The target is a DUF35 domain-containing protein from Kocuria: MVIEVELREWEQQCCGEPFRIGSTVTWKLVARDPGEDSGRPVPGYWAEHHDQTPEHVPHLPVTGVVRSAQALHYAFDEGANPGEMIIRPGSEVAVELDAVPGAGTQLPGCTREHEVLAYRVQLEVADDAVLPVYVPDE

The starting binder is a nanobody, numbered sequentially along its chain: ELQLVESGGGLVQAGGSLTVSCAASGFTSDNDVQGWSRQAPGKERELVAYIAPNGFTKYEDTVKGRFTISRDNAKNTLYLQMNSLKPEDTAMYYCARYDADDLDIRYWGQGTQVTVSG

Predicted structure:
């Protein structure tokens, strides 16, 4: 089966290894609330590489083959209060990648009209793979 | 109300040093990415540095080795120590903060002016 995983840009820069389409990876995944809405489309899972996920949050190593990867760019608008910036609805630009680097020179949220916030990865996992379940934090 | 307030800007001679600070109020999370950006007159805003929740830091290439980002979580304060300042570092310096797990919303301060003469 194929699952969709978000890999945050700062986690890849900190702690992620380079990978490409066809790579076999083992990532610690965390489930997101499947019913929760956000200011942008987010997959039901994200990969954490920083080894600081709280113990009560389910996180599991999941092995799979990378089938696609996209760099996700977003623009921000001023929110309800001065100093608050929110993702502009519909501003996503998804750039297809053959490979995802371990490091880059761009930093999140600050250096141009747009910045890479995350990578969206289609990960092929075994049909019997154990995936983390979402557990509400309260 | 969430608020970020920068301070410590001023006029300094080239080769000098300066520390700018960012006091956060209303932020209770220990899972935030925190950073500094700058904007010179007539230029686009550029990110200078950030510190991730796990302590990972990253610097823009032109400031690496001269600037140091740090935080004091007990005081809810972010710092940028700037050494070996150059006229090209003249800009309005802004701090920013957001939840590392929720990329939809970010917060910015009003900025503090750093002017390097020289």

Every structure and outcome here is a computed prediction, and nothing has been measured in an assay.

We begin in the binder's CDR3, with glutamine in place of Ala100 and valine in place of Asp101. The alanine rests against the target's Trp10, and the aspartate forms a salt bridge with its Arg8. Predicted affinity decreases sharply, so the starting design remains our template, the best so far. The variant cannot be placed reliably. Glutamine may be too large beside Trp10, but either mutation could be responsible.

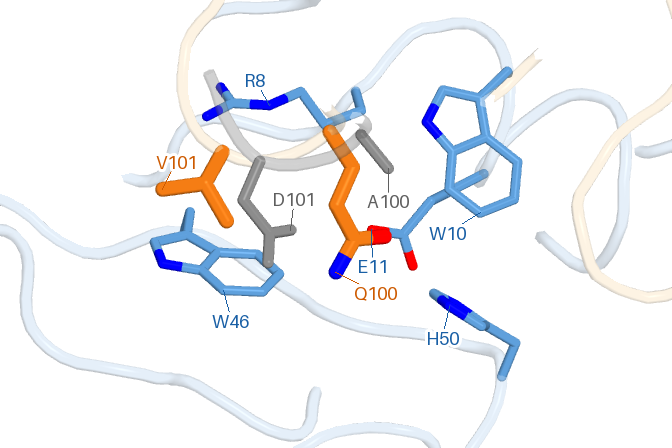
Glutamine in place of Ala100 and valine in place of Asp101, with old side chains gray, new ones orange, and target residues including Arg8 and Trp10 blue. The close-ups each come from a single predicted structure, whose polar contacts are dashed; some don't hold up in repeat predictions, and the text doesn't count them.

Next come threonine in place of Asn54, which touches the target's Gln52 from CDR2, and tryptophan in place of the salt-bridging Asp101. Predicted affinity holds about level, and the template stays. Thr54 meets the target's His50, while Trp101 lies against its Arg8 and Val30. The salt bridge therefore looks replaceable.

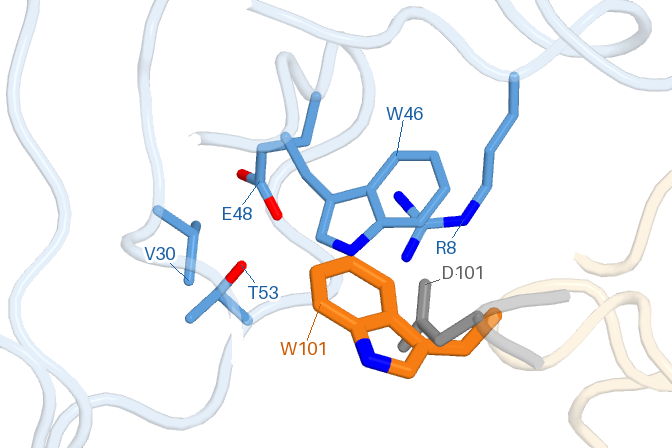
Tryptophan in place of Asp101, with the target's Arg8 and Val30.

Now consider isoleucine in place of Tyr98 and arginine in place of Tyr107, both in CDR3. Tyr98 has no lasting target contact, whereas Tyr107 lies against the target's Glu84 and hydrogen-bonds to it. The predicted loss is large, and we keep neither. No dependable pose emerges to explain why, but offering a positive charge to a glutamate evidently guarantees nothing.

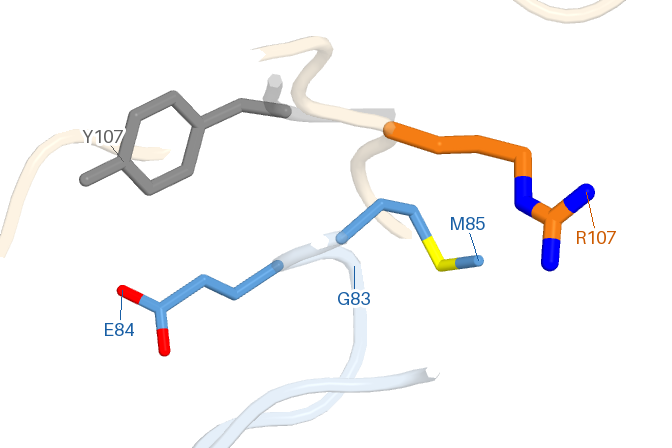
Arginine in place of Tyr107, laid onto the template's pose, with the target's Gly83, Glu84 and Met85.

In the same loop, we put leucine in place of Asp104 and threonine in place of Ile105. Asp104 pairs backbone to backbone with the target's Ile87, and Ile105 only grazes its Glu84, Met85 and Ile86. Predicted affinity hardly moves, so the template stands. Thr105 contacts Glu84, and Leu104 retains the backbone bond, which probably explains why such a different side chain is tolerated.

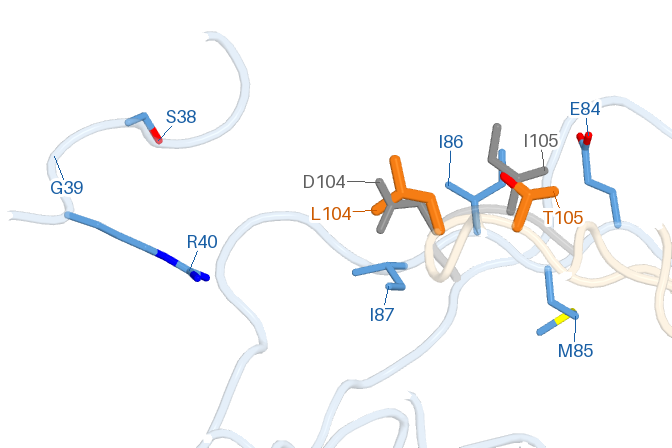
Leucine in place of Asp104 and threonine in place of Ile105, with the target's Glu84 through Ile87.

What about proline in place of Asp101, the partner of the target's Arg8, with arginine in place of Leu103, which rests on its Leu117? Predicted affinity decreases, and the pair is dropped. Arg103 keeps the Leu117 contact, adding a salt bridge to the target's Glu6 and a hydrogen bond to its Tyr74. Pro101 still touches Arg8 but loses both the salt bridge and a backbone hydrogen bond. Proline may strain the loop, although arginine could carry its own cost.

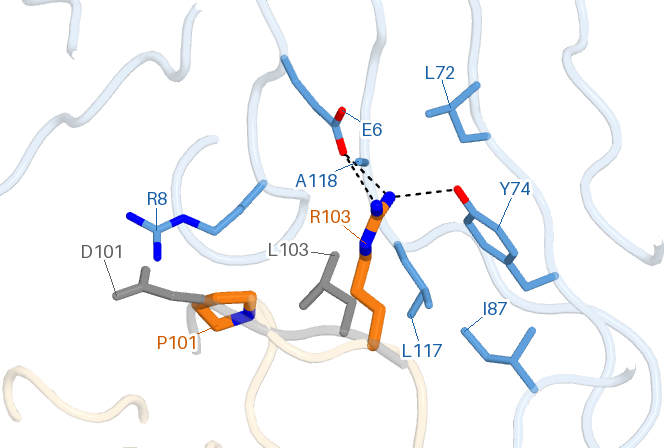
Proline in place of Asp101 and arginine in place of Leu103, with the target's Glu6, Arg8, Tyr74 and Leu117.

This step puts leucine in place of Phe56, which covers the target's Gln13 and Cys14 from CDR2, and isoleucine in place of the backbone-paired Asp104. There is no clear predicted gain or loss, and no new template. Leu56 only brushes the target, while Ile104 preserves the backbone bond. Neither original side chain seems essential.

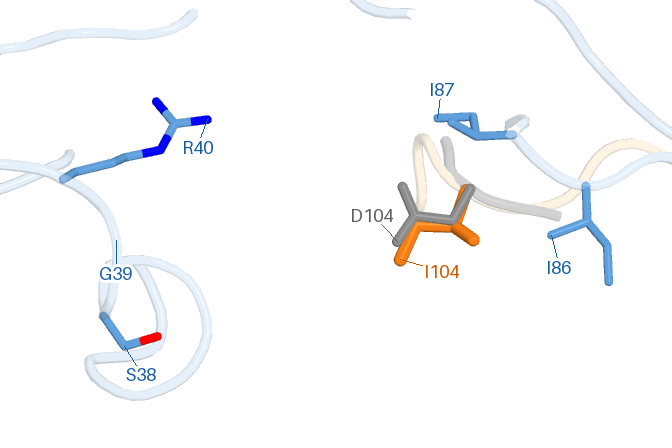
Isoleucine in place of Asp104, with the target's Ile86 and Ile87.

We turn to isoleucine in place of Val33, a CDR1 contact for the target's Trp10, and leucine in place of Tyr107, the partner of its Glu84. Predicted affinity is about the same, and we keep the template. Ile33 still meets Trp10, and Leu107 shifts to the target's Gly83, suggesting that the tyrosine's hydrogen bond is dispensable.

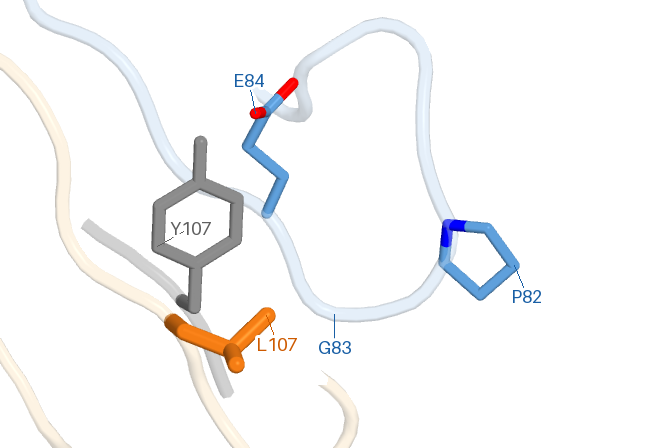
Leucine in place of Tyr107, with the target's Pro82, Gly83 and Glu84.

Take alanine in place of Lys58 and glycine in place of Arg106. In CDR2, the lysine hydrogen-bonds to the target's Gln13. In CDR3, the arginine leans on the target's Phe76 and pairs backbones with its Met85. The result is a predicted loss, so both are set aside. There is no trustworthy pose, but flexible glycine could loosen the backbone pairing, and both mutations remove side-chain contacts.

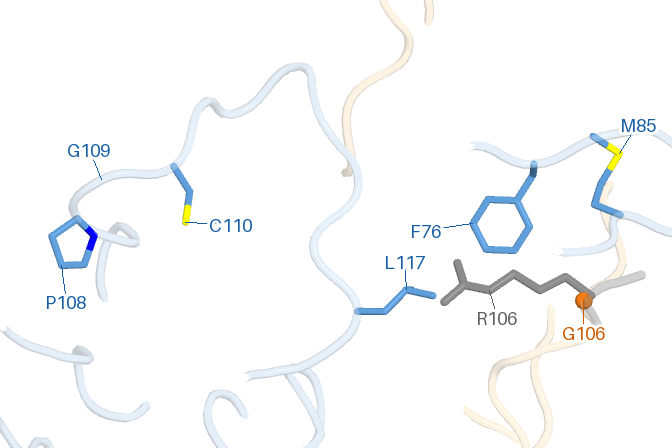
Glycine in place of Arg106, with the target's Phe76 and Met85.

Within CDR2, we now put valine in place of Ala52, which touches the target's Trp10, and tyrosine in place of Lys58, the partner of its Gln13. Predicted affinity increases greatly, and this becomes the template. Val52 stays on Trp10, while Tyr58 spreads over the target's Gln13, Cys14 and Gly104, hydrogen-bonding to the Gly104 backbone. Framework residues Leu2 and Leu47 gain backbone hydrogen bonds to the target, though Asp101 loses some contact with Arg8. Broader nonpolar coverage plausibly helps, but the credit belongs to the pair.

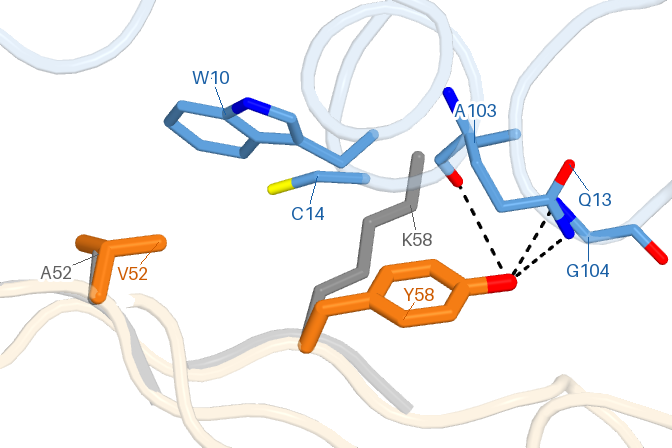
Valine in place of Ala52 and tyrosine in place of Lys58, with the old binder laid onto the new pose beside the target's Trp10, Gln13, Cys14 and Gly104.

Next we put serine in place of Phe56 and lysine in place of Ile105. In this template, Phe56 touches the target's Cys14, Cys15 and His50, and Ile105 its Glu84 and Ile86. We get a predicted gain and carry both forward. Ser56 makes no persistent contact, and Lys105 keeps only Ile86, so the local contacts don't explain it. Framework residues Tyr94 and Gly109 now reach the target's Arg112, perhaps reflecting a change in how the binder sits.

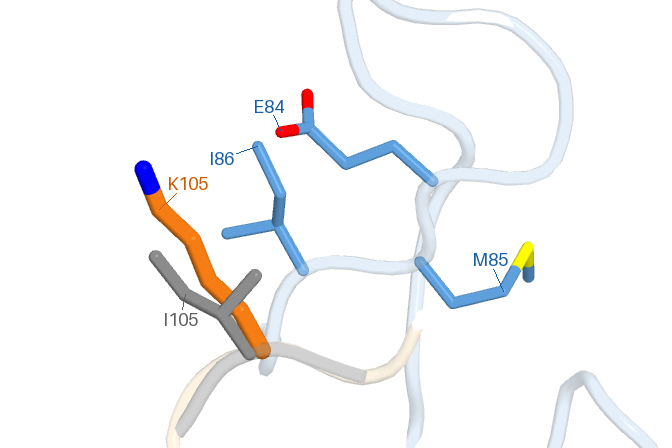
Lysine in place of Ile105, with the target's Glu84, Met85 and Ile86.

Now try lysine in place of Arg106 and proline in place of Tyr107. Arg106 here forms a salt bridge with the target's Glu115, besides contacting its Phe76 and Met85, and Tyr107 still engages its Glu84. Predicted affinity decreases steeply, leaving the template as it is. No convincing pose is found. Proline may distort the stretch that pairs with the target's backbone, though we cannot separate its effect from lysine's.

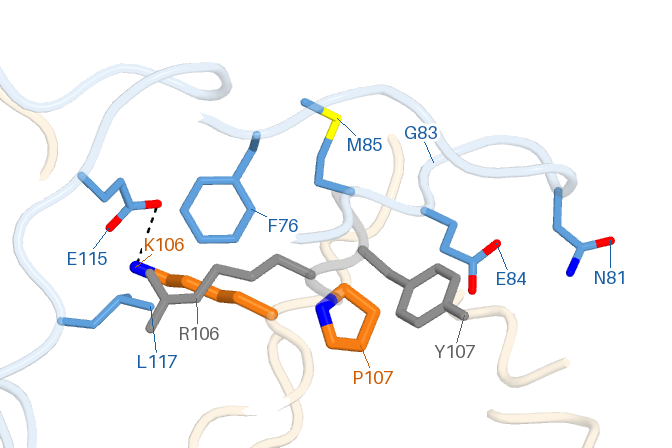
Lysine in place of Arg106 and proline in place of Tyr107, with the target's Phe76, Glu84, Met85 and Glu115.

The following step has methionine in place of Tyr50 and glutamate in place of Asp101. From CDR2, Tyr50 touches the target's Gln13 and Cys14 and hydrogen-bonds to its backbone at Trp10 and Cys14. Asp101 has just its Arg8 salt bridge. Predicted affinity increases, and both mutations join the template. Met50 nestles against Trp10, Gln13 and Cys14, while Glu101 trades the salt bridge for packing and a backbone hydrogen bond with Arg8. A closer fit at either position may outweigh the polar bonds given up.

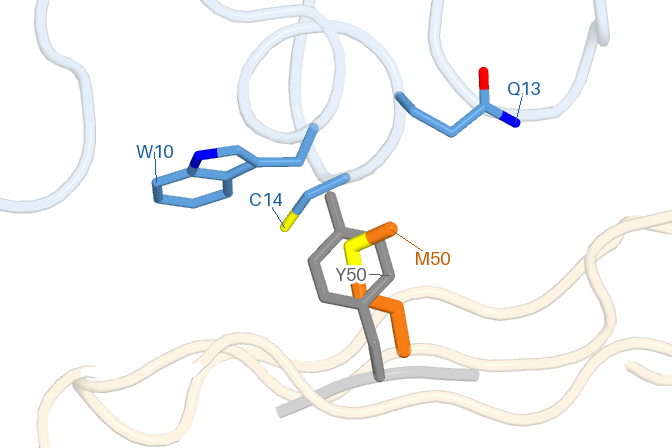
Methionine in place of Tyr50, with the target's Trp10, Gln13 and Cys14.

Suppose we put lysine in place of Val52, which contacts the target's Trp10, Cys14 and His50, and valine in place of Lys105, which contacts its Ile86. Predicted affinity is essentially unchanged, and neither is adopted. Lys52 lies along the target's Trp10, Cys14 and Cys15, and Val105 adds its Glu84, while some contacts elsewhere disappear. Lysine's hydrocarbon stem can probably stand in for valine.

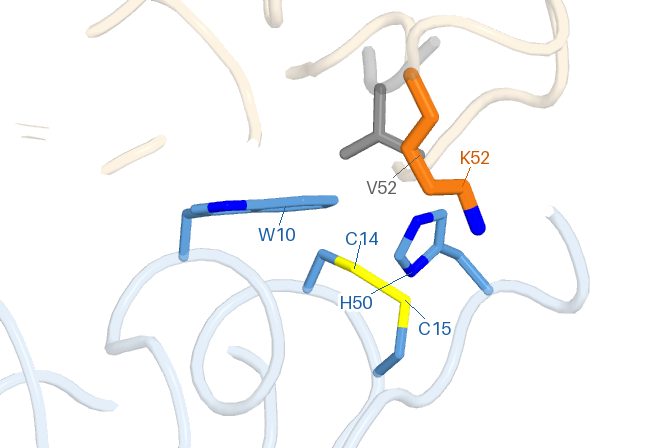
Lysine in place of Val52, with the target's Trp10, Cys14, Cys15 and His50.

Then we have phenylalanine in place of Tyr58, now resting on the target's Cys14, Ala103 and Gly104, and arginine in place of Lys105, beside its Ile86. With predicted affinity about level, the template remains. Phe58 keeps the same contacts, so the hydroxyl appears unnecessary. Arg105 adds a salt bridge to the target's Glu84 without evident benefit.

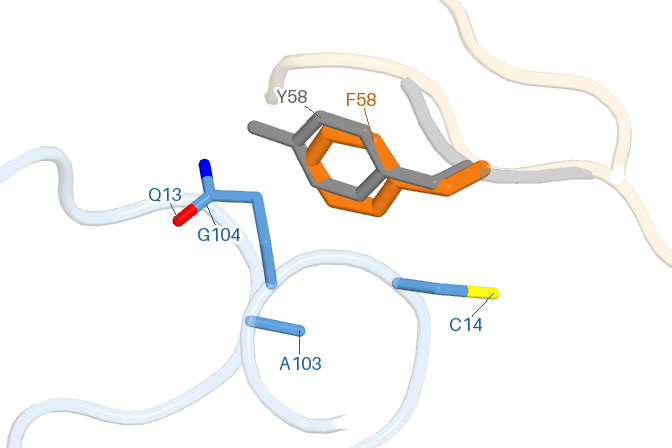
Phenylalanine in place of Tyr58, with the target's Cys14, Ala103 and Gly104.

Another step puts leucine in place of Tyr58, on that same patch, and serine in place of Asp104, which touches and pairs with the target's Ile87. Predicted affinity shows no real change, so we leave both behind. Leu58 reaches the same residues, and Ser104 keeps the backbone bond. Position 58 seems to need nonpolar bulk more than a ring.

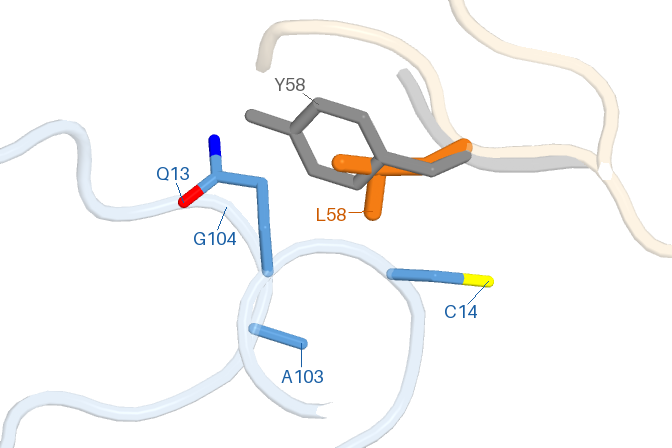
Leucine in place of Tyr58, with the target's Cys14, Ala103 and Gly104.

Consider serine in place of Asn54, which hydrogen-bonds to the backbone of the target's His50, and glutamine in place of Glu101, beside its Arg8. Neither a predicted gain nor a loss stands out, and the template holds. Ser54 scarcely reaches His50, while Gln101 reproduces glutamate's contacts, suggesting that the charge matters little.

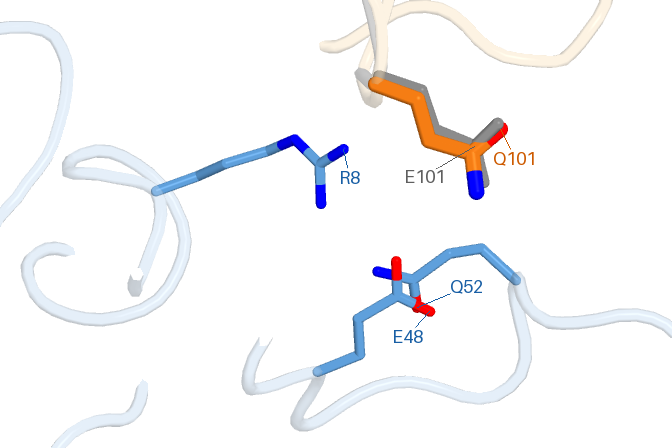
Glutamine in place of Glu101, with the target's Arg8, Glu48 and Gln52.

The best design overall carries Met50, Val52, Ser56, Tyr58, Glu101 and Lys105, for a large predicted gain over the start: ELQLVESGGGLVQAGGSLTVSCAASGFTSDNDVQGWSRQAPGKERELVAMIVPNGSTYYEDTVKGRFTISRDNAKNTLYLQMNSLKPEDTAMYYCARYDAEDLDKRYWGQGTQVTVSG

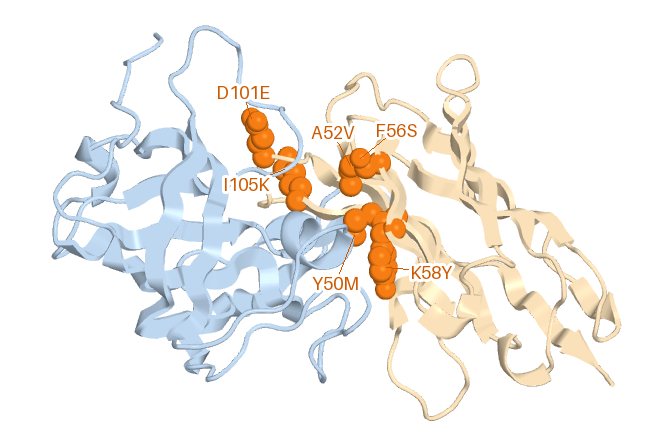
The whole final complex, with the target pale blue, the binder pale orange, and side chains that differ from the start as orange spheres.

So what does this target want? The predictions favor nonpolar coverage of its helical Trp10, Gln13 and Cys14. The binder supplies this with methionine at 50, valine or another hydrocarbon-bearing side chain at 52, and a ring or leucine at 58, while Val33, Tyr98 and the small Ala100 also surround Trp10. At binder position 101, packing and a backbone bond to the target's Arg8 appear to matter more than charge.

The predictions also favor intact backbone pairing between binder positions 104, 106 and 108 and the target's Ile87, Met85 and Gly83. Binder positions 104 and 105 accept varied side chains, whereas Leu103 and Arg106 are safest kept. Proline or glycine in CDR3, a larger residue at 100, and replacing Tyr98 alongside arginine at 107 all warrant caution, although each predicted loss comes from a pair of mutations. An added salt bridge, by itself, is no reason to expect tighter binding.